# Minibinder design against UPF0738 protein BkAM31D_17295

The target is the UPF0738 protein BkAM31D_17295 from Bacillaceae, or possibly one domain of it. Its site consists of strands bearing hydrophobic and aromatic side chains, bordered by charged loops and a short stretch of helix.

Target sequence: MKKLMVNKMTEEQDFLKAHLNEEINLELANSLKAGSRMLVDSDGLAFIYILENDTAFYYVTFEQSTWPYLKKLLVTNKSLILDLGNEKSIELTSMFEELTFLTENIDGNSNYGEVMEKAVKEVFN

Starting 75-residue minibinder: PDYAAFARELVELAKGDPELAAVAEEALESVERKIEKAAPEELDDIIEAFLLEFKNVNREFYEEAKRRFEAFKGQ

The predicted pose of the binder on its target:
């Protein structure tokens, strides 16, 4: 699994920004496209946004420490820009819609497990 | 080992549940294309990504698919 760990998030005037814990190789960064889909890693207590290219999926991973900013995204409906390093960035399109669906779908859903349900409820409900 | 055949087998198994079937069928084309283009050392990661699609939908199916993939890798 090719994970891209979000280190921190910041709020800019017109958008939210996510920063990775490491820089992405420039050639790789240029090949990546926003998948406009999110998943949940219920065992890792993380939301995942999918990036992809012709050969691979890359999992932008939002662990619990980032969730206050994800809540802010839902409240403000600001765009979310991922900084890939090397002056490259990508908009994580459909983030609001996907995160809204996931946070609503997790409530009362045993497919996610009790720990994930409780953690999400604390921040998003 | 035929990774594309494994992915297609999972889609067949998913057909017992309409929600799983929809997820599996939607993802299969992209998975097959990546398998065709990827280097051999990347193939496990592509299947693991495909499996993760099921975890939010049906945890029991995800665990079964994961178990089958471990057996597939052991061949």
């Amino acid at each position: 699994m090719k994970k891209l760990m979000v280190n921190k998030m910041t709020e800019e005037q017109d958008f939210l920004k996510a920063h990775l814990n490491e820089e992405i190789n420039l050639e790789l960064a240029n090949s990546l496209k926003a998948g406009s889909r999110m998943l949940v890693d219920s065992d890792g207590l993380a939301f995942i946004y999918i990036l992809e290219n012709d050969t691979a999926f890359y999992y932008v991973t939002f662990e619990q420490s980032t969730w206050p900013y994800l809540k802010k995204l839902l409240v403000t409906n600001k765009s979310l820009i991922l900084d890939l390093g090397n002056e490259k960035s990508i908009e994580l399109t459909s983030m609001f819609e996907e995160l809204t669906f996931l946070t609503e779908n997790i409530d009362g859903n045993s497919n996610y497990g009790e720990v994930m349900e409780k953690a999400v409820k604390e921040v998003f409900n | 080992p035929d990774y594309a055949a494994f992915a297609r087998e999972l889609v067949e198994l998913a057909k017992g549940d309409p929600e799983l079937a929809a997820v599996a069928e939607e993802a299969l084309e992209s998975v097959e294309r990546k398998i065709e283009k990827a280097a051999p050392e990347e193939l496990d990661d592509i299947i693991e990504a495909f499996l993760l699609e099921f975890k939010n939908v049906n945890r029991e199916f995800y665990e079964e698919a994961k178990r089958r993939f471990e057996a597939f890798k052991g061949q």

The binder initially lays helix 3 across target L39, F57 and Y59. Its helix 2 meets the target segment from E52 to F57, while the start of helix 4 reaches target S42 and N111. All structures and binding outcomes here are computed predictions, not measurements. Each trial mutates the template, meaning the best design so far.

1. A49->Q gives a far poorer predicted binder than the starting design. The alanine, on helix 3, rests against target F57 and Y59, and the variant cannot be placed on the target with confidence. A longer, polar side chain probably has too little room beside these rings.

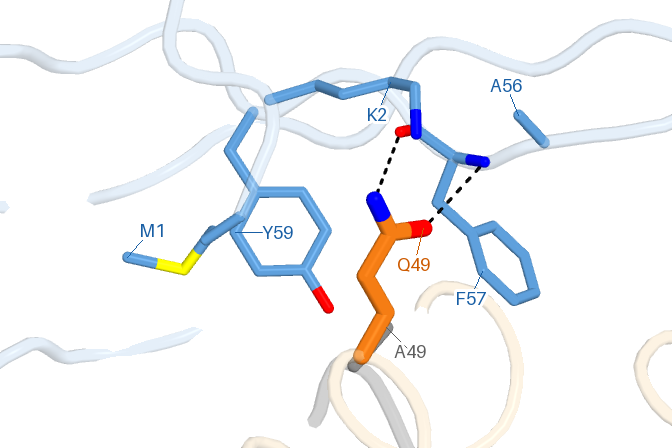
A49->Q near target F57 and Y59, with the old side chain in gray, the new one in orange and target residues in blue. Only one of the repeated predictions is pictured each time, with dashes for its possible hydrogen bonds; the discussion ignores those that don't recur across predictions.

2. N56->Q scores far above the template. Near the end of helix 3, the asparagine lies against target Y112. Glutamine instead reaches target L39 and V40 and hydrogen-bonds to the V40 backbone, while its own backbone bonds to target N111 and Y112. Binder K55 and N58 also take over from V57 in bonding to target N111. The extra methylene seems to bring the amide within reach of the strand and seat the helix end better. This variant becomes the template.

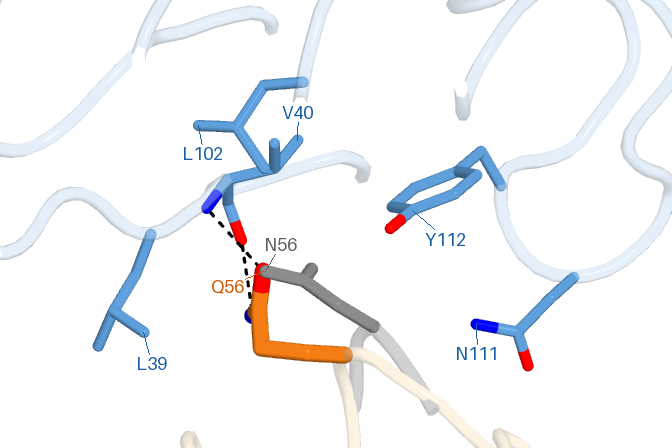
N56->Q with target L39, V40, N111 and Y112.

3. K34->L/V57->T is strongly disfavored by the calculation. In the template, K34 on helix 2 forms a salt bridge with target E52 and a hydrogen bond to the target N53 backbone, whereas binder V57 only grazes target N111. The variant has no reliable pose. Losing the lysine's charge is a plausible cause, but the mutations are not separated.

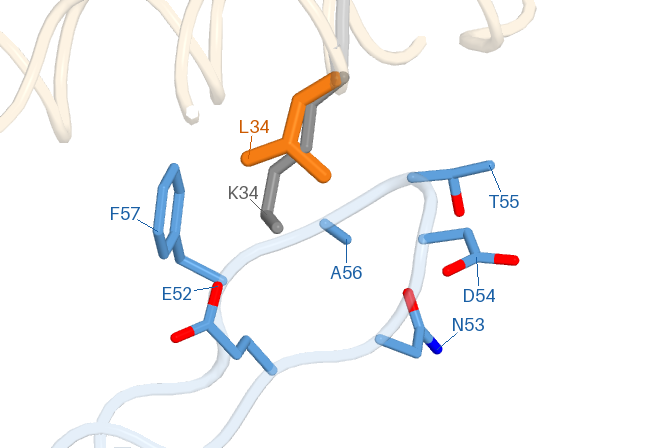
K34->L laid onto the template's pose, beside target residues E52 through F57.

4. E53->A scores far below the template. The glutamate on helix 3 pairs with target R37 and leans on target L39, while alanine keeps no lasting contact. Binder E26 picks up a salt bridge to target R37, but this apparently cannot replace a side chain that supplies both charge and packing.

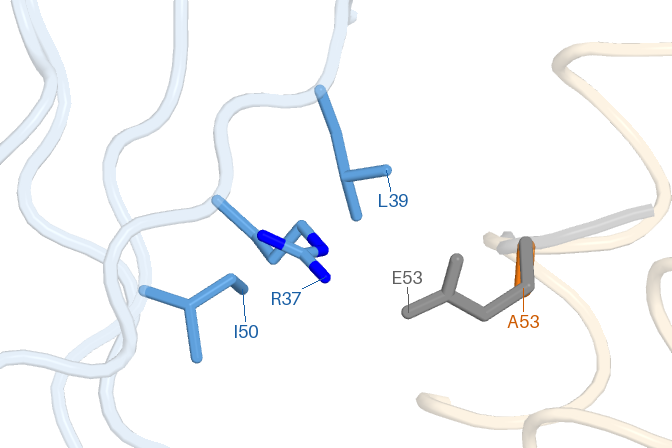
E53->A with target R37, L39 and I50.

5. K34->M is computed to be highly unfavorable. Methionine preserves the lysine's packing against target E52, T55, A56 and F57, but loses the salt bridge to E52 and the hydrogen bond to the target N53 backbone. This suggests that the charged tip matters in addition to the long aliphatic stem.

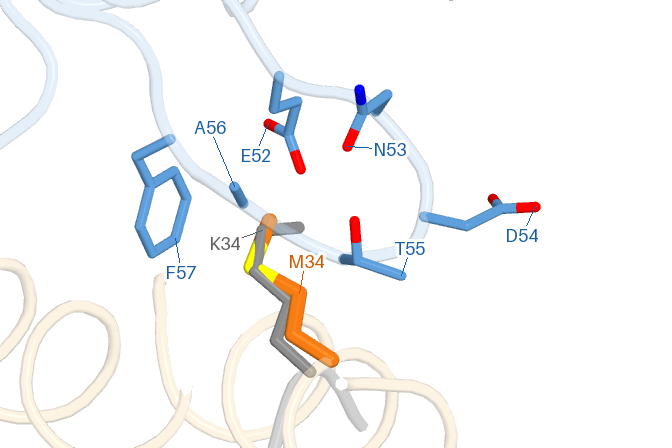
K34->M with target E52, N53, T55, A56 and F57.

6. Q56->N/N58->R is a much poorer predicted binder. The shorter amide at 56 still touches target V40 and Y112 but no longer bonds to the V40 backbone. In the binder's adjoining loop, position 58 loses its backbone hydrogen bond to target N111. Undoing the gain of trial 2 is a likely cause, though this pair alone cannot establish it.

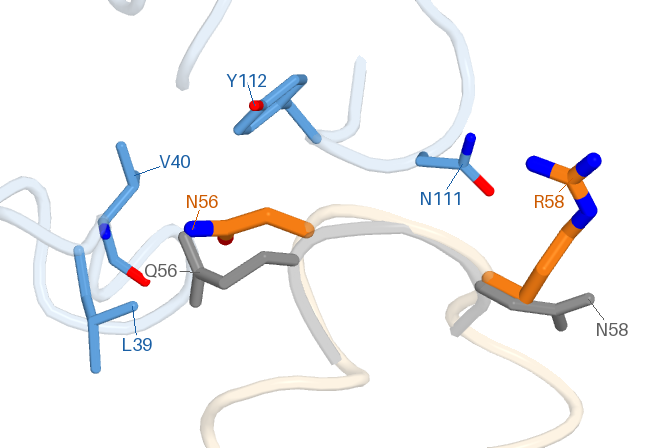
Q56->N/N58->R with target L39, V40, N111 and Y112.

7. A22->E/G74->A scores about level with the template. These positions, on helices 2 and 4, make no persistent contact with the target before or after mutation, which fits the neutral result. Neither change is kept.

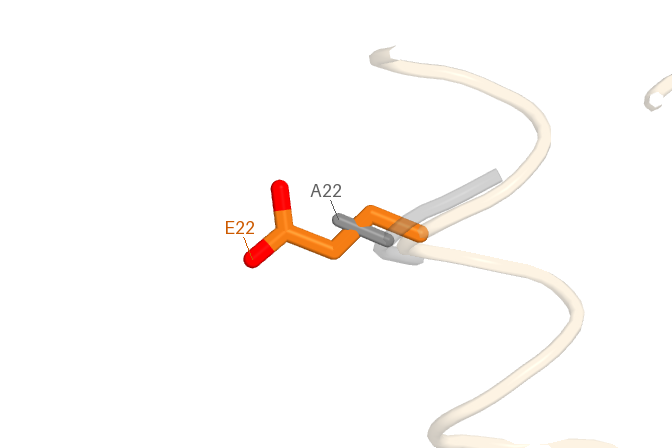
A22->E, with no target residue close enough to be drawn.

8. N58->R alone leaves predicted binding essentially unchanged and is not carried forward. Arginine only brushes target N111, and the backbone hydrogen bond from this loop position is lost, as is the bond from binder E48 to target M1. Both appear dispensable, and the result points to Q56->N as the costly mutation in trial 6.

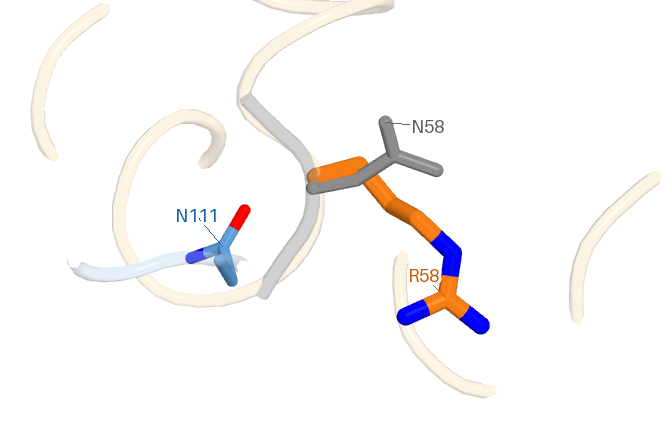
N58->R beside target N111.

9. The calculation strongly disfavors A49->L/R59->K. In the template, A49 sits against target F57, while R59 on helix 4 forms a salt bridge with target D43 and hydrogen-bonds to target S42 and N111. No dependable pose emerges for the variant. Crowding at 49, loss of the arginine's branched hydrogen-bonding group, or both could be responsible.

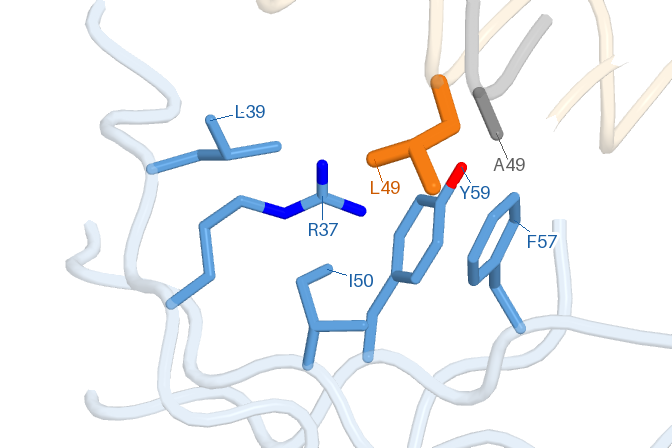
A49->L with target L39, I50, F57 and Y59.

10. N58->T yields a far poorer predicted binder. The asparagine bonds to target N111 through its backbone, and the variant's placement is uncertain. Since arginine is tolerated here without that bond, the contacts do not explain the drop. Threonine branches next to the backbone and may distort the loop between helices 3 and 4.

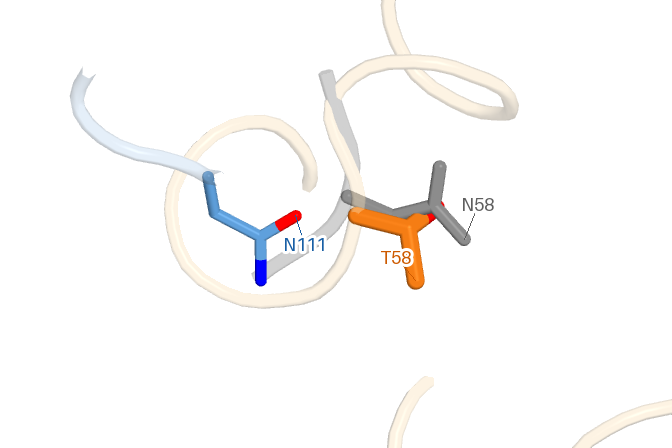
N58->T beside target N111.

11. K37->I/R59->K scores far below the template. On helix 2, isoleucine trades a salt bridge with target D54 for packing against target T55. Lysine at 59 keeps the salt bridge to target D43 and its own backbone bond to target N111, but lacks the arginine's side-chain hydrogen bonds to target S42 and N111. Polar contacts thus disappear at both ends of the interface, and either loss may matter.

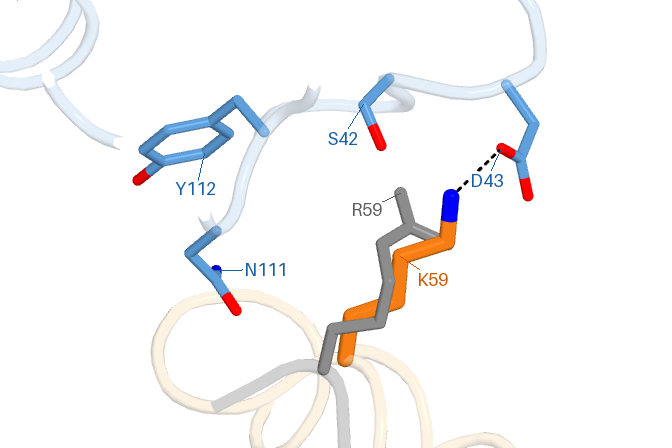
R59->K with target S42, D43, N111 and Y112.

12. On its own, A49->L is computed to be very unfavorable. Leucine touches target Y59 as well as F57, yet binder K34 loses its packing on target T55 and A56, and binder E48 its bond to target M1. The added bulk probably pushes the helices out of position, consistent with glutamine in trial 1. This mutation could suffice to explain trial 9.

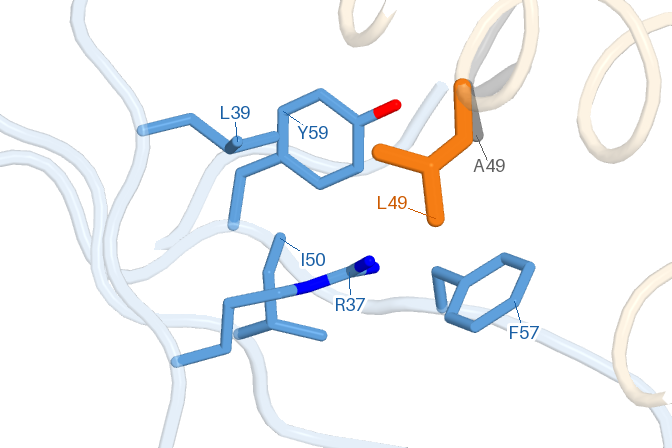
A49->L among target R37, L39, I50, F57 and Y59.

13. I46->L/L52->F is a better predicted binder. Both positions lie on helix 3. Where isoleucine hardly reaches target T55, leucine settles against target F57. At 52, the old leucine contacts target L39 and Y59, while phenylalanine spreads across target M1, L39, V40, D41 and I48. Fuller hydrophobic packing is the likely benefit, although neither mutation can take sole credit. Both enter the template.

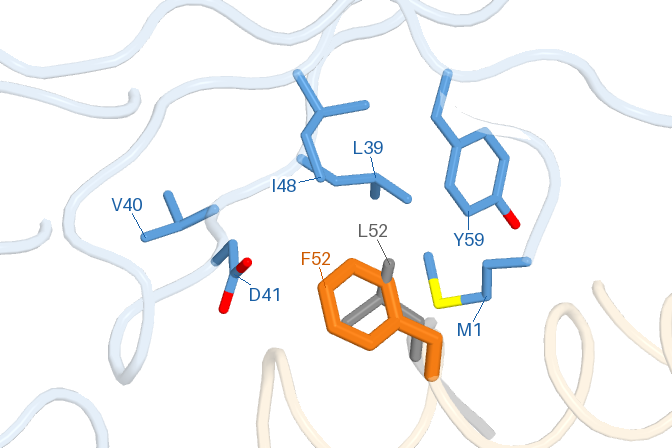
L52->F with target M1, L39, V40, D41, I48 and Y59.

14. L46->V scores below the new template. Valine gives up the contact with target F57 and only skims target T55, much as the original isoleucine does. Leucine branches farther from the backbone, which seems to help it reach the aromatic ring, and it stays.

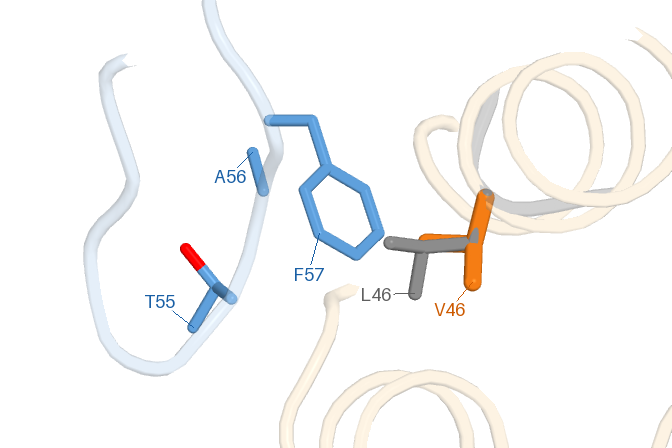
L46->V with target T55, A56 and F57.

15. K34->M/R59->I is heavily disfavored by the calculation. Methionine again retains much of the packing but loses the polar bonds to target E52 and N53. Isoleucine at 59 abandons the network with target S42, D43 and N111, leaving only a faint touch on N111. New contacts from binder E26 and S30 evidently do not compensate. As K34->M is already costly alone, the share due to R59->I is unknown.

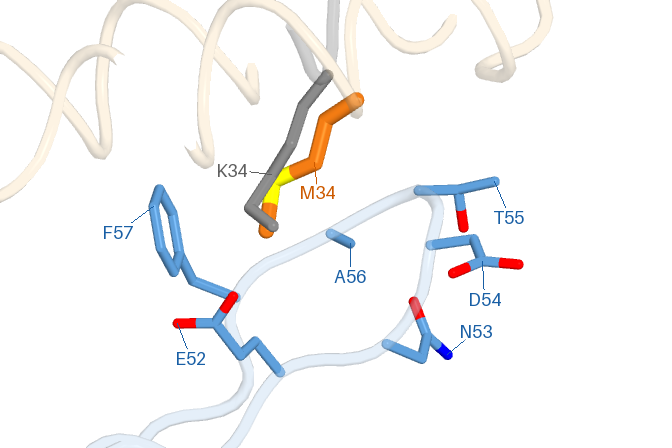
K34->M beside target residues E52 through F57.

16. L43->F is computed to be roughly neutral. Neither side chain at this helix 3 position engages the target steadily, so the ring presumably has nothing to add. Binder A38 gains a contact with target T55 without evident benefit, and the template keeps its leucine.

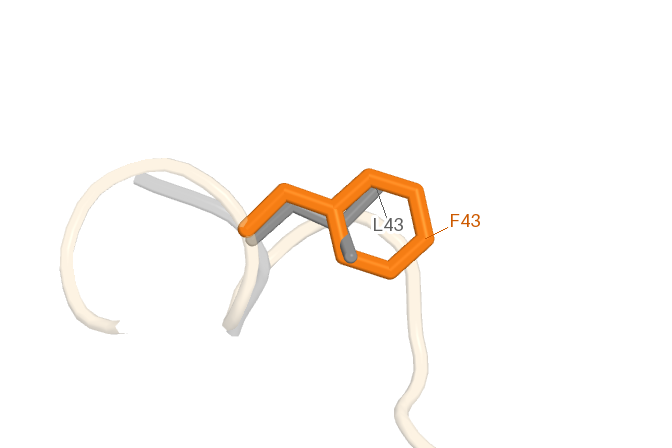
L43->F, with no target residue near enough to be shown.

17. D45->F/L46->Q makes a far poorer predicted binder. In the template, D45 pairs with target K2 and hydrogen-bonds to the target M1 backbone, while L46 covers target F57. The variant finds no trustworthy pose. Each mutation plausibly mismatches its surroundings, one removing an acid beside a lysine and the other placing an amide on a hydrophobic patch, but their effects cannot be told apart.

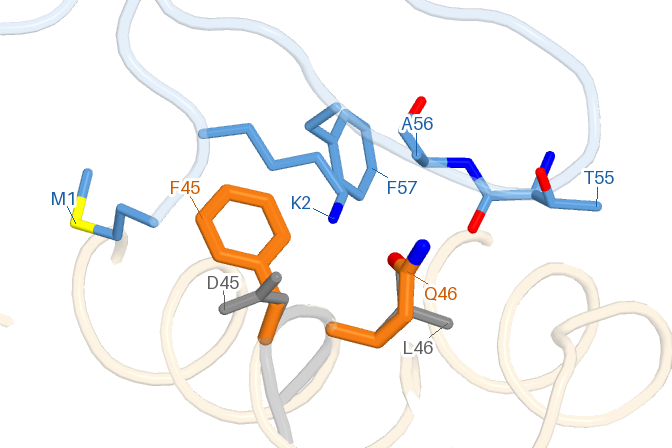
D45->F/L46->Q laid onto the template's pose, with target M1, K2, T55, A56 and F57.

18. F52->L/K55->Q scores far below the template. Leucine returns to target L39 and Y59, giving up the ring's broader footprint. Glutamine at 55, also on helix 3, exchanges a salt bridge with target D43 and a backbone bond to target N111 for hydrogen bonds to target S42. Binder Q56 also loses its hold on target L39. Reduced packing and lost charge pairing may both contribute.

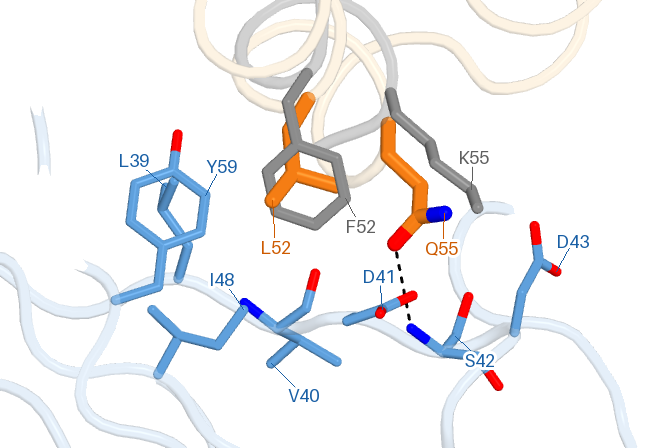
F52->L/K55->Q with target L39, V40, D41, S42, D43, I48 and Y59.

The best design overall is that of trial 13, which carries I46->L/L52->F/N56->Q. It is a far better predicted binder than the starting design, and its interface is modelled with confidence.

Final sequence: PDYAAFARELVELAKGDPELAAVAEEALESVERKIEKAAPEELDDLIEAFLFEFKQVNREFYEEAKRRFEAFKGQ

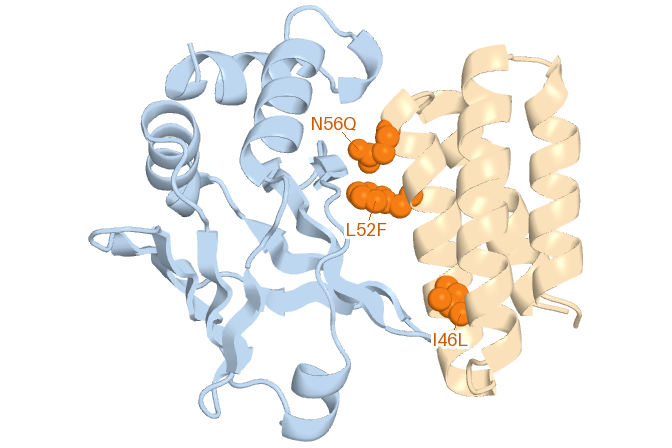
The final complex, with the target in pale blue, the binder in pale orange and the side chains that differ from the start as orange spheres.

Against this target, the predictions favor a closely fitted helix 3. It carries leucine at 46 against target F57, a small alanine at 49 beside the same ring, and glutamine at 56, long enough to bond to the target V40 backbone. Phenylalanine at 52, over target L39 and I48, also appears favorable, although it is only changed together with other positions.

Around this core, the predictions favor complementary charges. The clearest cases are binder K34 with target E52 and binder E53 with target R37. Paired mutations give less direct support to binder K37 with target D54, binder D45 with target K2, and binder K55 and R59 with target D43. The calculation disfavors bulk at 49, valine at 46, a shorter amide at 56, threonine at 58, and swapping salt bridges for nonpolar side chains. The mutations tried away from the interface, at 22, 43 and 74, make little predicted difference.